# Side-chain variants of a minibinder against an Exiguobacterium ASCH domain protein

## The starting design and its site

The starting design is a helical minibinder of 77 residues that rests its first two helices, and the loop between them, against an ASCH domain-containing protein from Exiguobacterium.

Target sequence: MLHNMGLYEEPFHSIQTGKKVIEIRLNDQKRQAIKVDDLIEFKNLSNGEQLTVRVTKRETFKDFQSLYEKISLEAIDCIGWSMPELLKSTYAIYLKEAEQQFGALALTIEIIE

Starting binder sequence: MSEEEIVSKMLVLMVMYLTDKGYDDPEIAEVPSKSKEEIRELLKEVAKYFKEKGINFTDEEVEFAVEKIYEKFKELQ

This is the structural model for those sequences.
């Protein structure tokens, strides 16, 4: 199945260059439909450029802190980031009430093309 | 419902509403920067949407949620 998602330019570039191999999202209803072997088409929200990946692994977590404690910061292009910095950037996008209800999602991805 | 439950439930339902309407994470992340009137109109639509699905808020609960959610979003700035 093919899914469509937007990305800000910086994470888009990190995936495009192979530095970021794990995508992190709120595990909302849209993300709950994503399965291993599905395709994701990312759209760079700055310029409309597109990039297609395959989901190779799906991991769910109670919250984003637990996610960041388990995954490699290298895999998300965040080497050297502290937990407070990671959580600040996360909660700039997601409400804590949504995190409590839905949990966090890590999708391991590989580029197709 | 307690006051905390009203606010928490309305926030979750707001996210579900916007997702159902086709908005994605970047667009939903902009909601905290909206004016109080924009938030009021949004939460009235959320309440209307979920009333048809069997979830009810009184008008007083909706307005309470508007006030508290706006206050909460202002604190995130």
């Amino acid at each position: 199945m093919l899914h469509n998602m937007g990305l800000y330019e910086e994470p888009f570039h990190s995936i495009q260059t192979g530095k970021k191999v794990i995508e992190i999202r709120l595990n909302d209803q849209k993300r709950q439909a994503i399965k291993v072997d599905d395709l994701i088409e990312f759209k760079n929200l700055s310029n409309g450029e597109q990039l297609t990946v395959r989901v190779t692994k799906r991991e769910t977590f109670k919250d984003f802190q637990s996610l960041y404690e388990k995954i490699s910061l290298e895999a998300i292009d965040c080497i050297g980031w502290s937990m407070p910095e990671l959580l600040k950037s996360t909660y700039a996008i997601y409400l804590k009430e949504a995190e409590q209800q839905f949990g966090a999602l890590a999708l391991t991805i590989e580029i197709i093309e | 419902m307690s006051e905390e439950e009203i606010v928490s439930k309305m926030l979750v339902l707001m996210v579900m509403y916007l997702t159902d309407k086709g908005y994605d994470d970047p667009e939903i992340a902009e909601v905290p920067s909206k004016s109080k009137e924009e938030i009021r109109e949004l939460l009235k639509e959320v309440a209307k949407y979920f009333k048809e699905k069997g979830i009810n808020f009184t008008d007083e609960e909706v307005e309470f949620a508007v006030e508290k959610i706006y206050e909460k979003f202002k604190e995130l700035q």

On binder helix 1, Leu11, Val12 and Met16 cover a patch formed by target Glu97, Gln101 and Phe102. Binder Asp24, in the loop, and Asp25, at the start of helix 2, face a basic cluster of target Arg25, Lys30 and Arg31. Further along helix 2, Pro26 meets target Tyr8 and Leu45, and Ala29 meets target Ile93. From helix 4, binder Lys72 forms a salt bridge with target Glu97.

All structures described here, like every gain, loss and unchanged result, are computed rather than measured. Each variant makes one edit to the best design so far and is compared with it, and an edit is carried forward only where stated.

## Helix 2 and the preceding loop

Pro26→Met replaces the compact binder ring that lies against target Tyr8 and Leu45 with a long, flexible side chain. The variant scores far below the starting design. It cannot be placed reliably on the target, so its contacts are unknown. Proline restricts the backbone and suits the first turn of a helix, and the starting design may depend on that rigidity.

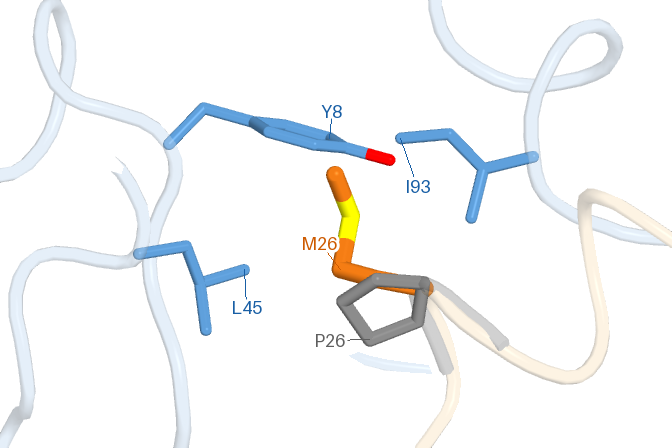
Pro26→Met laid onto the earlier design's pose, with the old side chain in gray, the new one in orange and target Tyr8, Leu45 and Ile93 in blue. The close-ups each come from a single predicted structure, whose polar contacts are dashed; the text goes by what most predictions agree on, which may be fewer bonds.

In the binder's loop, Asp24→Met removes a carboxylate that pairs with target Arg25, Lys30 and Arg31. The result falls far below the starting design, and no dependable binding arrangement emerges. A nonpolar side chain is probably a poor match for this positively charged surface, although aspartate may also help to shape the loop.

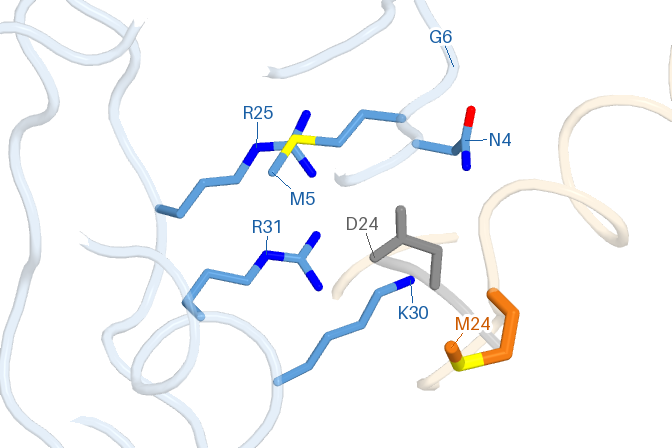
Asp24→Met beside target Arg25, Lys30 and Arg31, with Asn4, Met5 and Gly6 also drawn.

Ser33→Gly removes a helix 2 side chain that has no lasting contact with the target. This variant scores above the starting design and becomes the best design so far. Gly33 makes no steady contact either, but binder Asp24 gains a hydrogen bond to the backbone of target Gly6. The effect seems to be indirect, perhaps because a more flexible backbone lets helix 2 settle differently.

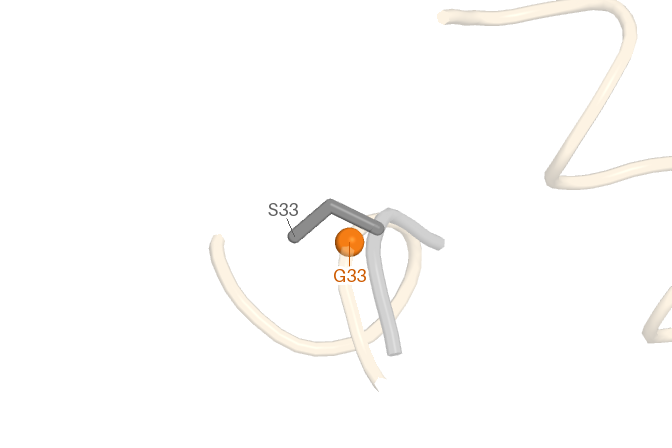
Ser33→Gly, with no target residue near enough to be drawn.

With Gly33 in place, Pro26→Val puts a branched side chain where the proline meets target Tyr8 and Leu45. It scores below the best design so far. Valine touches the same residues, and binder Asp24 gains contact with target Met5, so the contacts do not explain the decline. Loss of proline's backbone constraint is one possible cause.

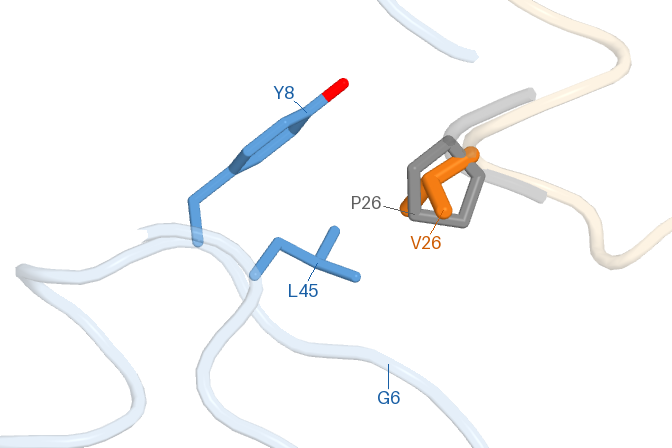
Pro26→Val near target Gly6, Tyr8 and Leu45.

Pro32→Arg introduces a long, positively charged side chain at a helix 2 position with no stable partner on the target. The variant comes out above the best design so far, and Arg32 is carried forward with Gly33. The arginine forms hydrogen bonds to the backbone of target Tyr91, Ala92, Ile93 and Tyr94, where a helix gives way to a loop. Helix ends of this kind expose carbonyl oxygens, which likely suit arginine's charge and hydrogen-bond donors. Removing a proline from the binder helix may help as well.

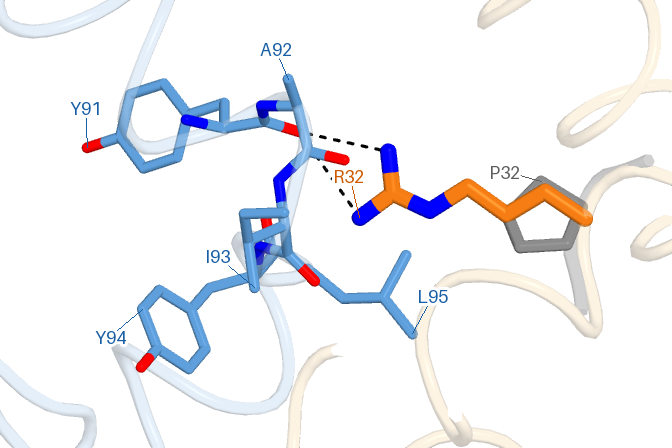
Pro32→Arg alongside the target stretch from Tyr91 to Leu95.

## Nonpolar contacts of helices 1 and 2

Met16→Tyr changes a binder residue that leans on target Phe102 and hydrogen-bonds through its backbone to target Gln29. The variant scores about level with the best design so far. Tyrosine preserves both interactions and also lies against Gln29. The site appears to have room for an aromatic ring without rewarding it.

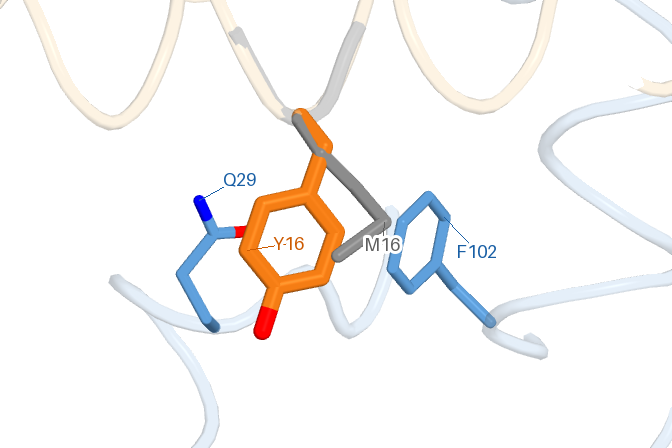
Met16→Tyr with target Gln29 and Phe102.

Pro26→Met is now made in the design carrying Gly33 and Arg32, where the proline still sits against target Tyr8 and Leu45. Here it scores above the best design so far, and Met26 is kept. Methionine retains both neighbors and extends to target Ile93. Binder Asp25 gains close contact with target Arg31, while binder Asp24 gives up its salt bridge to target Arg25.

The longer side chain plausibly covers more of the hydrophobic patch than proline or valine can. Since the same edit is heavily penalized in the starting design, its value depends on Gly33, Arg32 or both. One reading is that once Arg32 secures the far end of helix 2, reach matters more than rigidity at position 26.

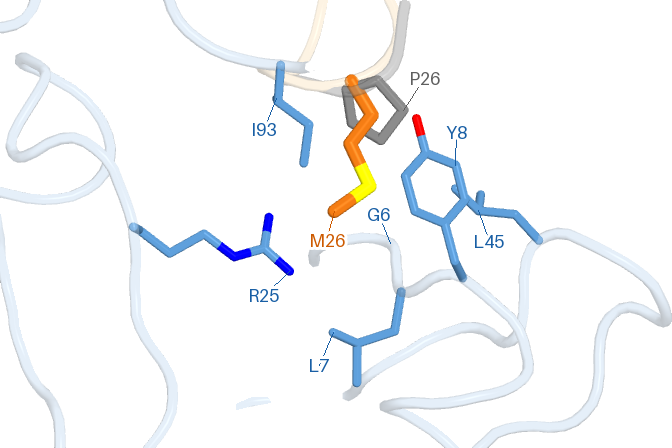
Pro26→Met among target Gly6, Leu7, Tyr8, Arg25, Leu45 and Ile93.

On helix 1, Leu11→His substitutes a polar ring for a leucine that now contacts target Leu95 and Glu97. This places the variant far below the best design so far. Histidine keeps only Leu95. Binder Val12 loses target Glu97 and Gln101, and binder Met16 loses target Phe102. Binder Ser8 gains a hydrogen bond to target Glu97, and binder Met26 gains a backbone hydrogen bond to target Tyr8 and contact with target Arg25. The pattern suggests that histidine shifts helix 1 out of its seat, at a cost the new contacts cannot repay.

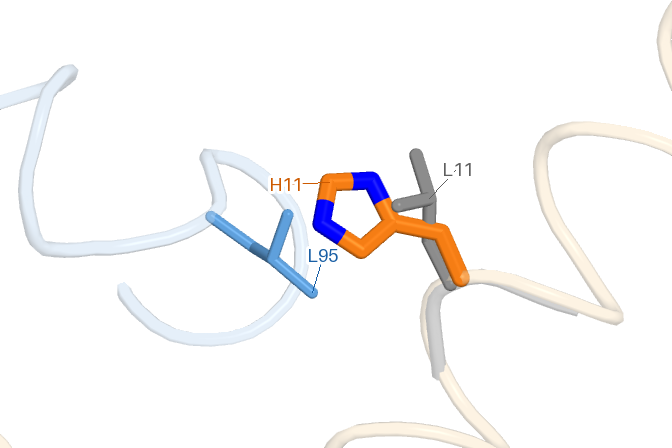
Leu11→His next to target Leu95, with the old binder laid onto the new pose.

## The basic cluster and the surface around target Leu95

Asp25→Leu exchanges a charged binder side chain for a nonpolar one of similar shape. The aspartate forms salt bridges with target Arg25 and Arg31, rests against Arg31 and Tyr94, and hydrogen-bonds to Tyr94, all close to the like charge of target Asp28. The variant scores far below the best design so far and has no trustworthy placement on the target. Any relief of repulsion from Asp28 is probably outweighed by leaving the arginines and tyrosine without their polar partner.

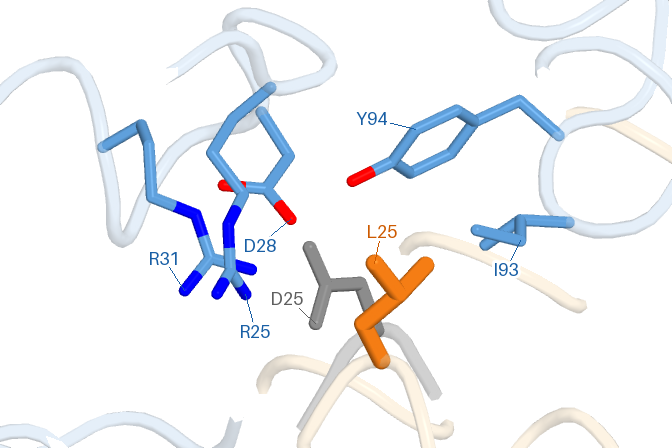
Asp25→Leu laid onto the earlier design's pose, with target Arg25, Asp28, Arg31, Ile93 and Tyr94.

Ala29→Met lengthens the small binder side chain that touches target Ile93. The outcome is essentially unchanged from the best design so far. Methionine reaches target Leu95 as well as Ile93, binder Glu27 meets target Leu45, and binder Met26 adds a backbone hydrogen bond to target Tyr8 and contact with target Arg25. In exchange, binder Asp24 loses its salt bridges to target Lys30 and Arg31, and binder Arg32 loses its bond to target Tyr91. These gains and losses may roughly cancel.

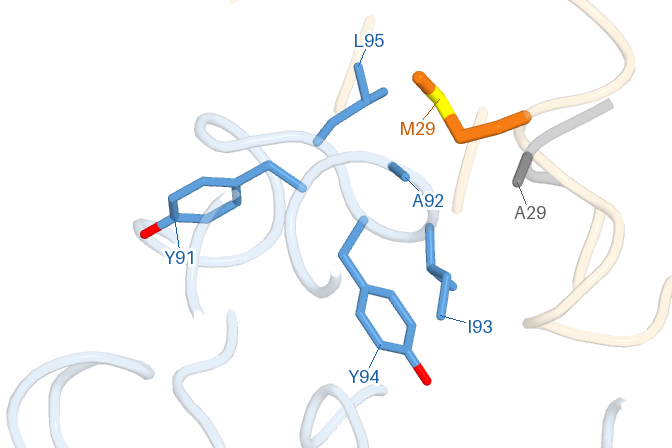
Ala29→Met facing target residues Tyr91 through Leu95.

In binder helix 4, Phe73→Met replaces a ring that only grazes target Leu95. The variant and the best design so far score about the same. Methionine is just as marginal to the interface, which may explain the tolerance. Elsewhere, binder Asp25 is no longer close to target Asp28, and binder Arg32 loses its bond to the backbone of target Tyr94.

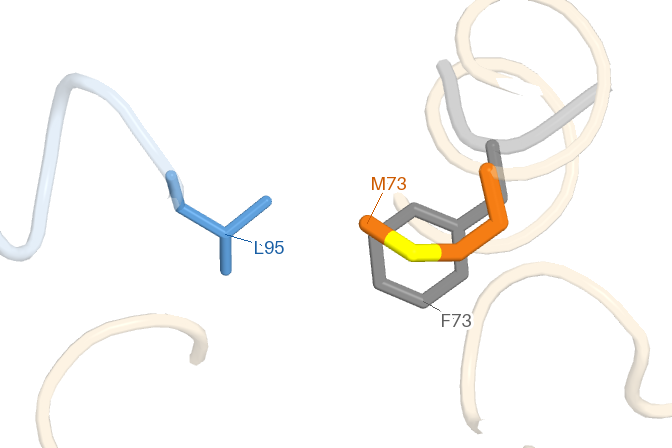
Phe73→Met near target Leu95.

Asp25→Asn swaps the binder carboxylate that engages target Arg25, Arg31 and Tyr94 for a neutral amide of nearly the same size. It scores far below the best design so far, and the modelled complex is too uncertain to assign contacts. Asparagine can still form hydrogen bonds, so this result and the leucine variant together point to negative charge as the feature this position needs.

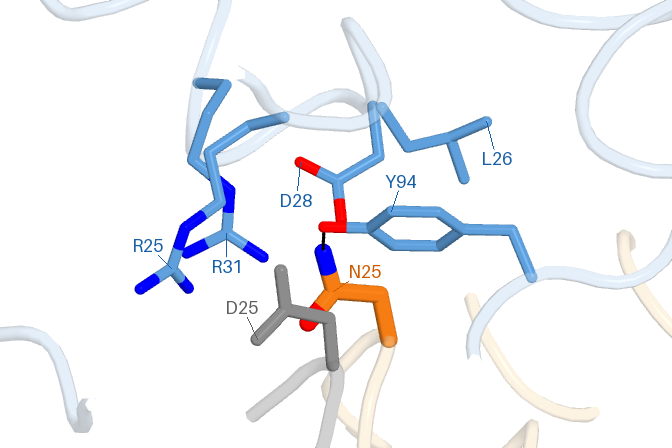
Asp25→Asn with target Arg25, Leu26, Asp28, Arg31 and Tyr94.

## Along helix 1

Met14→Ile places a branched side chain where the binder's methionine brushes target Leu95. The result is on a par with the best design so far. Isoleucine has no persistent target contact, and binder Asp25 no longer lies near target Asp28. Position 14 seems to contribute little to the interface.

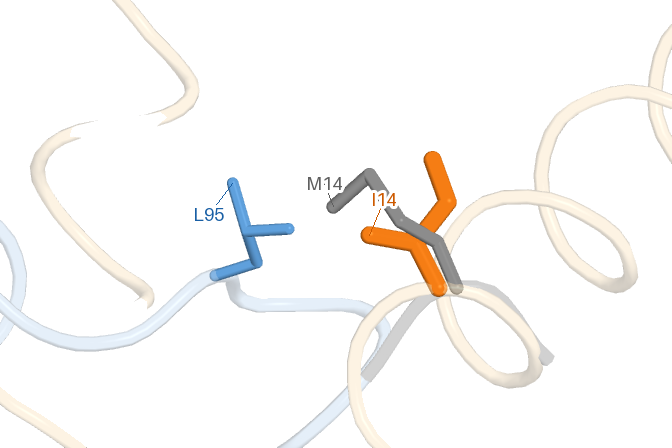
Met14→Ile in the vicinity of target Leu95.

Val12→Gln puts a longer, polar side chain in place of the binder valine nestled among target Glu97, Gln101 and Phe102. The variant lands far below the best design so far, with no reliable bound arrangement to inspect. Valine probably fits snugly against the aromatic ring and the nonpolar stems of the other side chains, where a bulkier amide would be hard to bury.

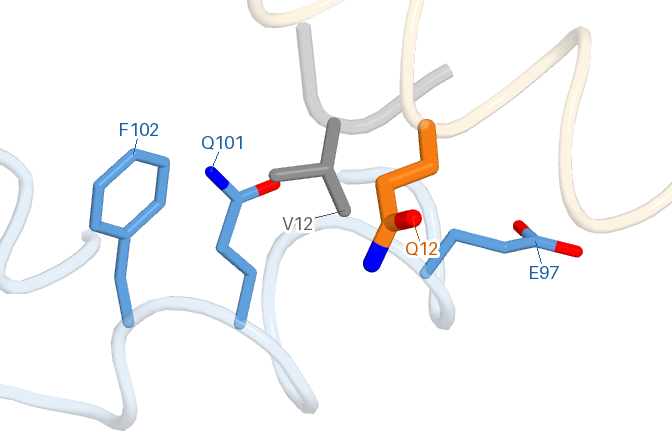
Val12→Gln against target Glu97, Gln101 and Phe102.

One helical turn earlier, Ser8→Arg brings a positive charge to a binder position that touches target Glu97. It scores neither clearly above nor clearly below the best design so far. Arginine lies against Glu97 without forming a salt bridge, which suggests that placing opposite charges nearby is not enough here.

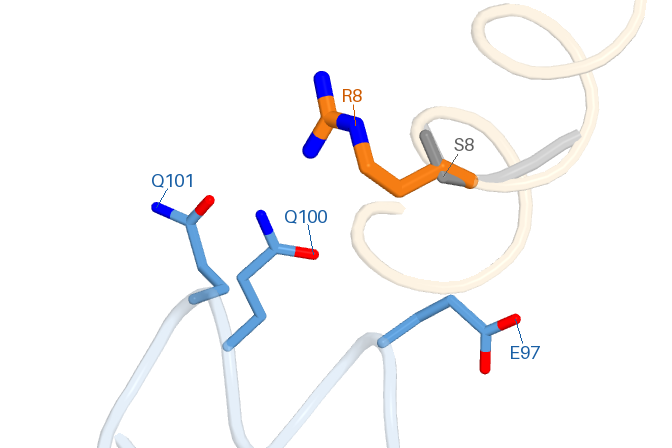
Ser8→Arg beside target Glu97, Gln100 and Gln101.

## The target surface from Ile93 to Phe102

Ala29→Gly removes the binder methyl group that rests on target Ile93. The variant scores far below the best design so far. Glycine hardly reaches Ile93, and binder Asp24 loses its salt bridges to target Lys30 and Arg31. Binder Arg32 gains contact with target Ala92, and binder Asp25 is no longer near target Asp28. The methionine variant at position 29 loses the same salt bridges without a net penalty, so the likelier causes are poorer coverage of Ile93 and glycine's tendency to destabilize a helix.

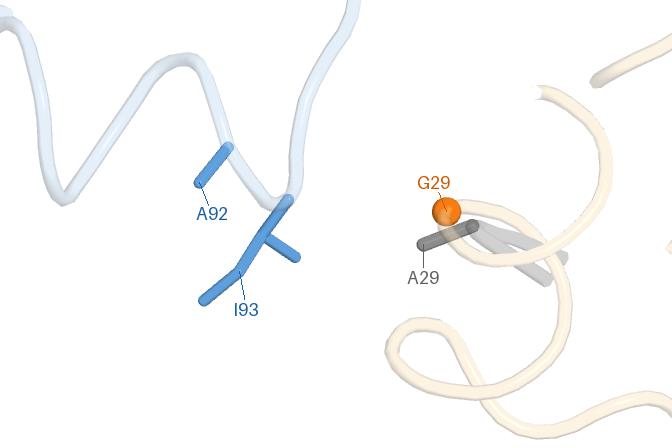
Ala29→Gly opposite target Ala92 and Ile93.

Leu11→Tyr installs a large aromatic side chain where the binder's leucine meets target Leu95 and Glu97. Against the best design so far, this variant scores far lower. Tyrosine keeps Leu95 but trades Glu97 for target Ala98. Binder Val12 also loses Glu97, and binder Arg32 loses its bond to the backbone of target Tyr94. As with histidine, a rigid ring with a polar group appears to fit this space less well than leucine and to disturb the neighboring valine.

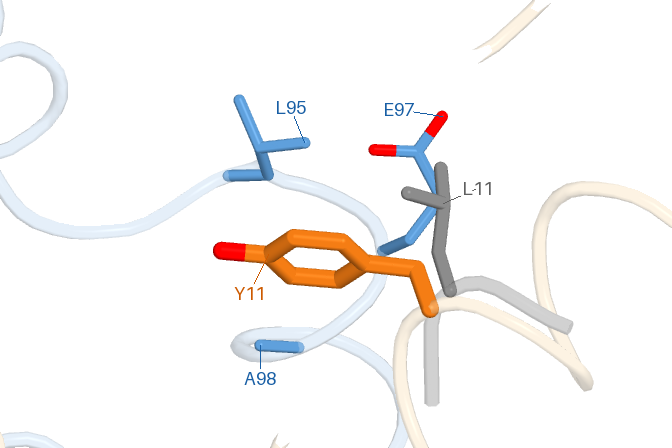
Leu11→Tyr with target Leu95, Glu97 and Ala98.

Met16→Thr shortens the binder residue whose side chain contacts target Phe102 and whose backbone bonds to target Gln29. The variant holds roughly even with the best design so far. Threonine keeps the backbone bond but loses Phe102, and binder Asp25 is no longer close to target Asp28. The Phe102 contact from this position therefore seems dispensable.

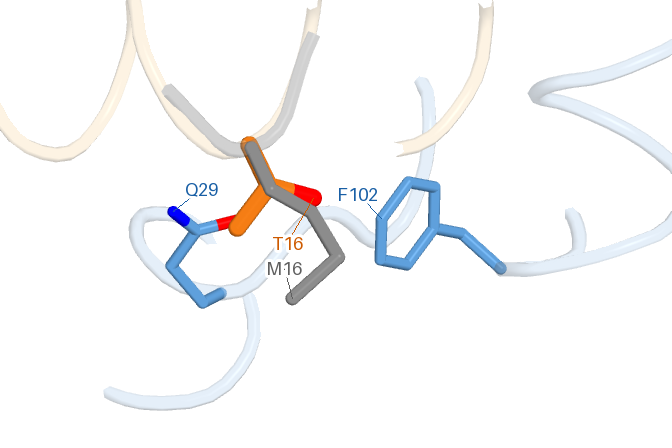
Met16→Thr near target Gln29 and Phe102.

Met16→Ile presents a branched, nonpolar side chain to the methionine's partners, target Gln29 and Phe102. It scores much the same as the best design so far. Isoleucine keeps the Phe102 contact and lacks the backbone bond to Gln29. Together with the tyrosine and threonine variants, this suggests that neither interaction is decisive alone.

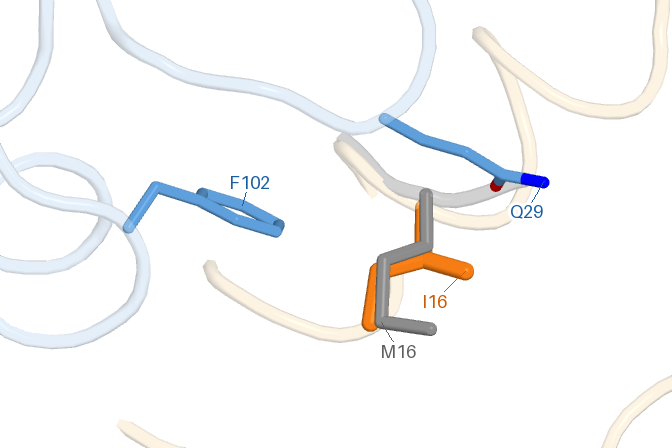
Met16→Ile beside target Gln29 and Phe102.

## What the target wants from a binder

The best design overall carries Ser33→Gly, Pro32→Arg and Pro26→Met. It scores far above the starting design, and its interface is predicted with confidence.

Final binder sequence: MSEEEIVSKMLVLMVMYLTDKGYDDMEIAEVRGKSKEEIRELLKEVAKYFKEKGINFTDEEVEFAVEKIYEKFKELQ

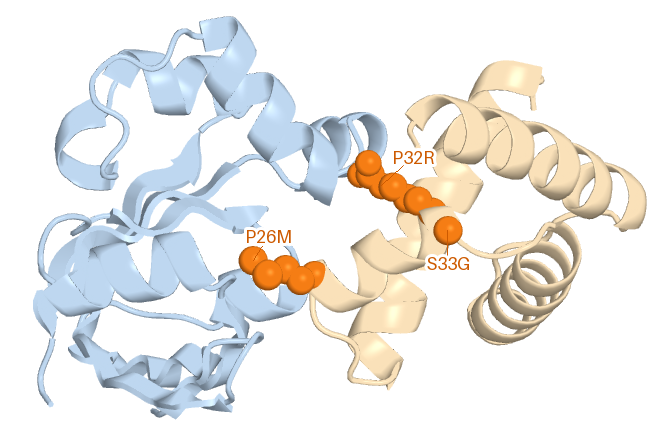
The whole final complex, with the target in pale blue, the binder in pale orange and the side chains that differ from the start as orange spheres.

The predictions favor a binder that presents negative charge to the target's Arg25, Lys30 and Arg31. Binder Asp25 is the clearest case, since even asparagine cannot replace it. Aspartate is also preferred to methionine at binder position 24, although that comparison comes only from the starting design and its salt bridges can be traded for other contacts.

Along binder helix 2, the predictions favor arginine at position 32 to engage the target backbone from Tyr91 to Tyr94, and glycine over serine at position 33. With those present, methionine at position 26 is favored for the patch of target Tyr8, Leu45 and Ile93. Binder position 29 does well with a nonpolar side chain against Ile93, either alanine or methionine.

On binder helix 1, the aliphatic Leu11 and Val12 are the preferred partners for target Leu95, Glu97, Gln101 and Phe102. Binder positions 8, 14, 16 and 73 tolerate the replacements tested without benefiting from them. The changes to avoid, by these predictions, are a polar aromatic ring at position 11, a longer polar side chain at 12, glycine at 29 and loss of the acidic side chain at 24 or 25.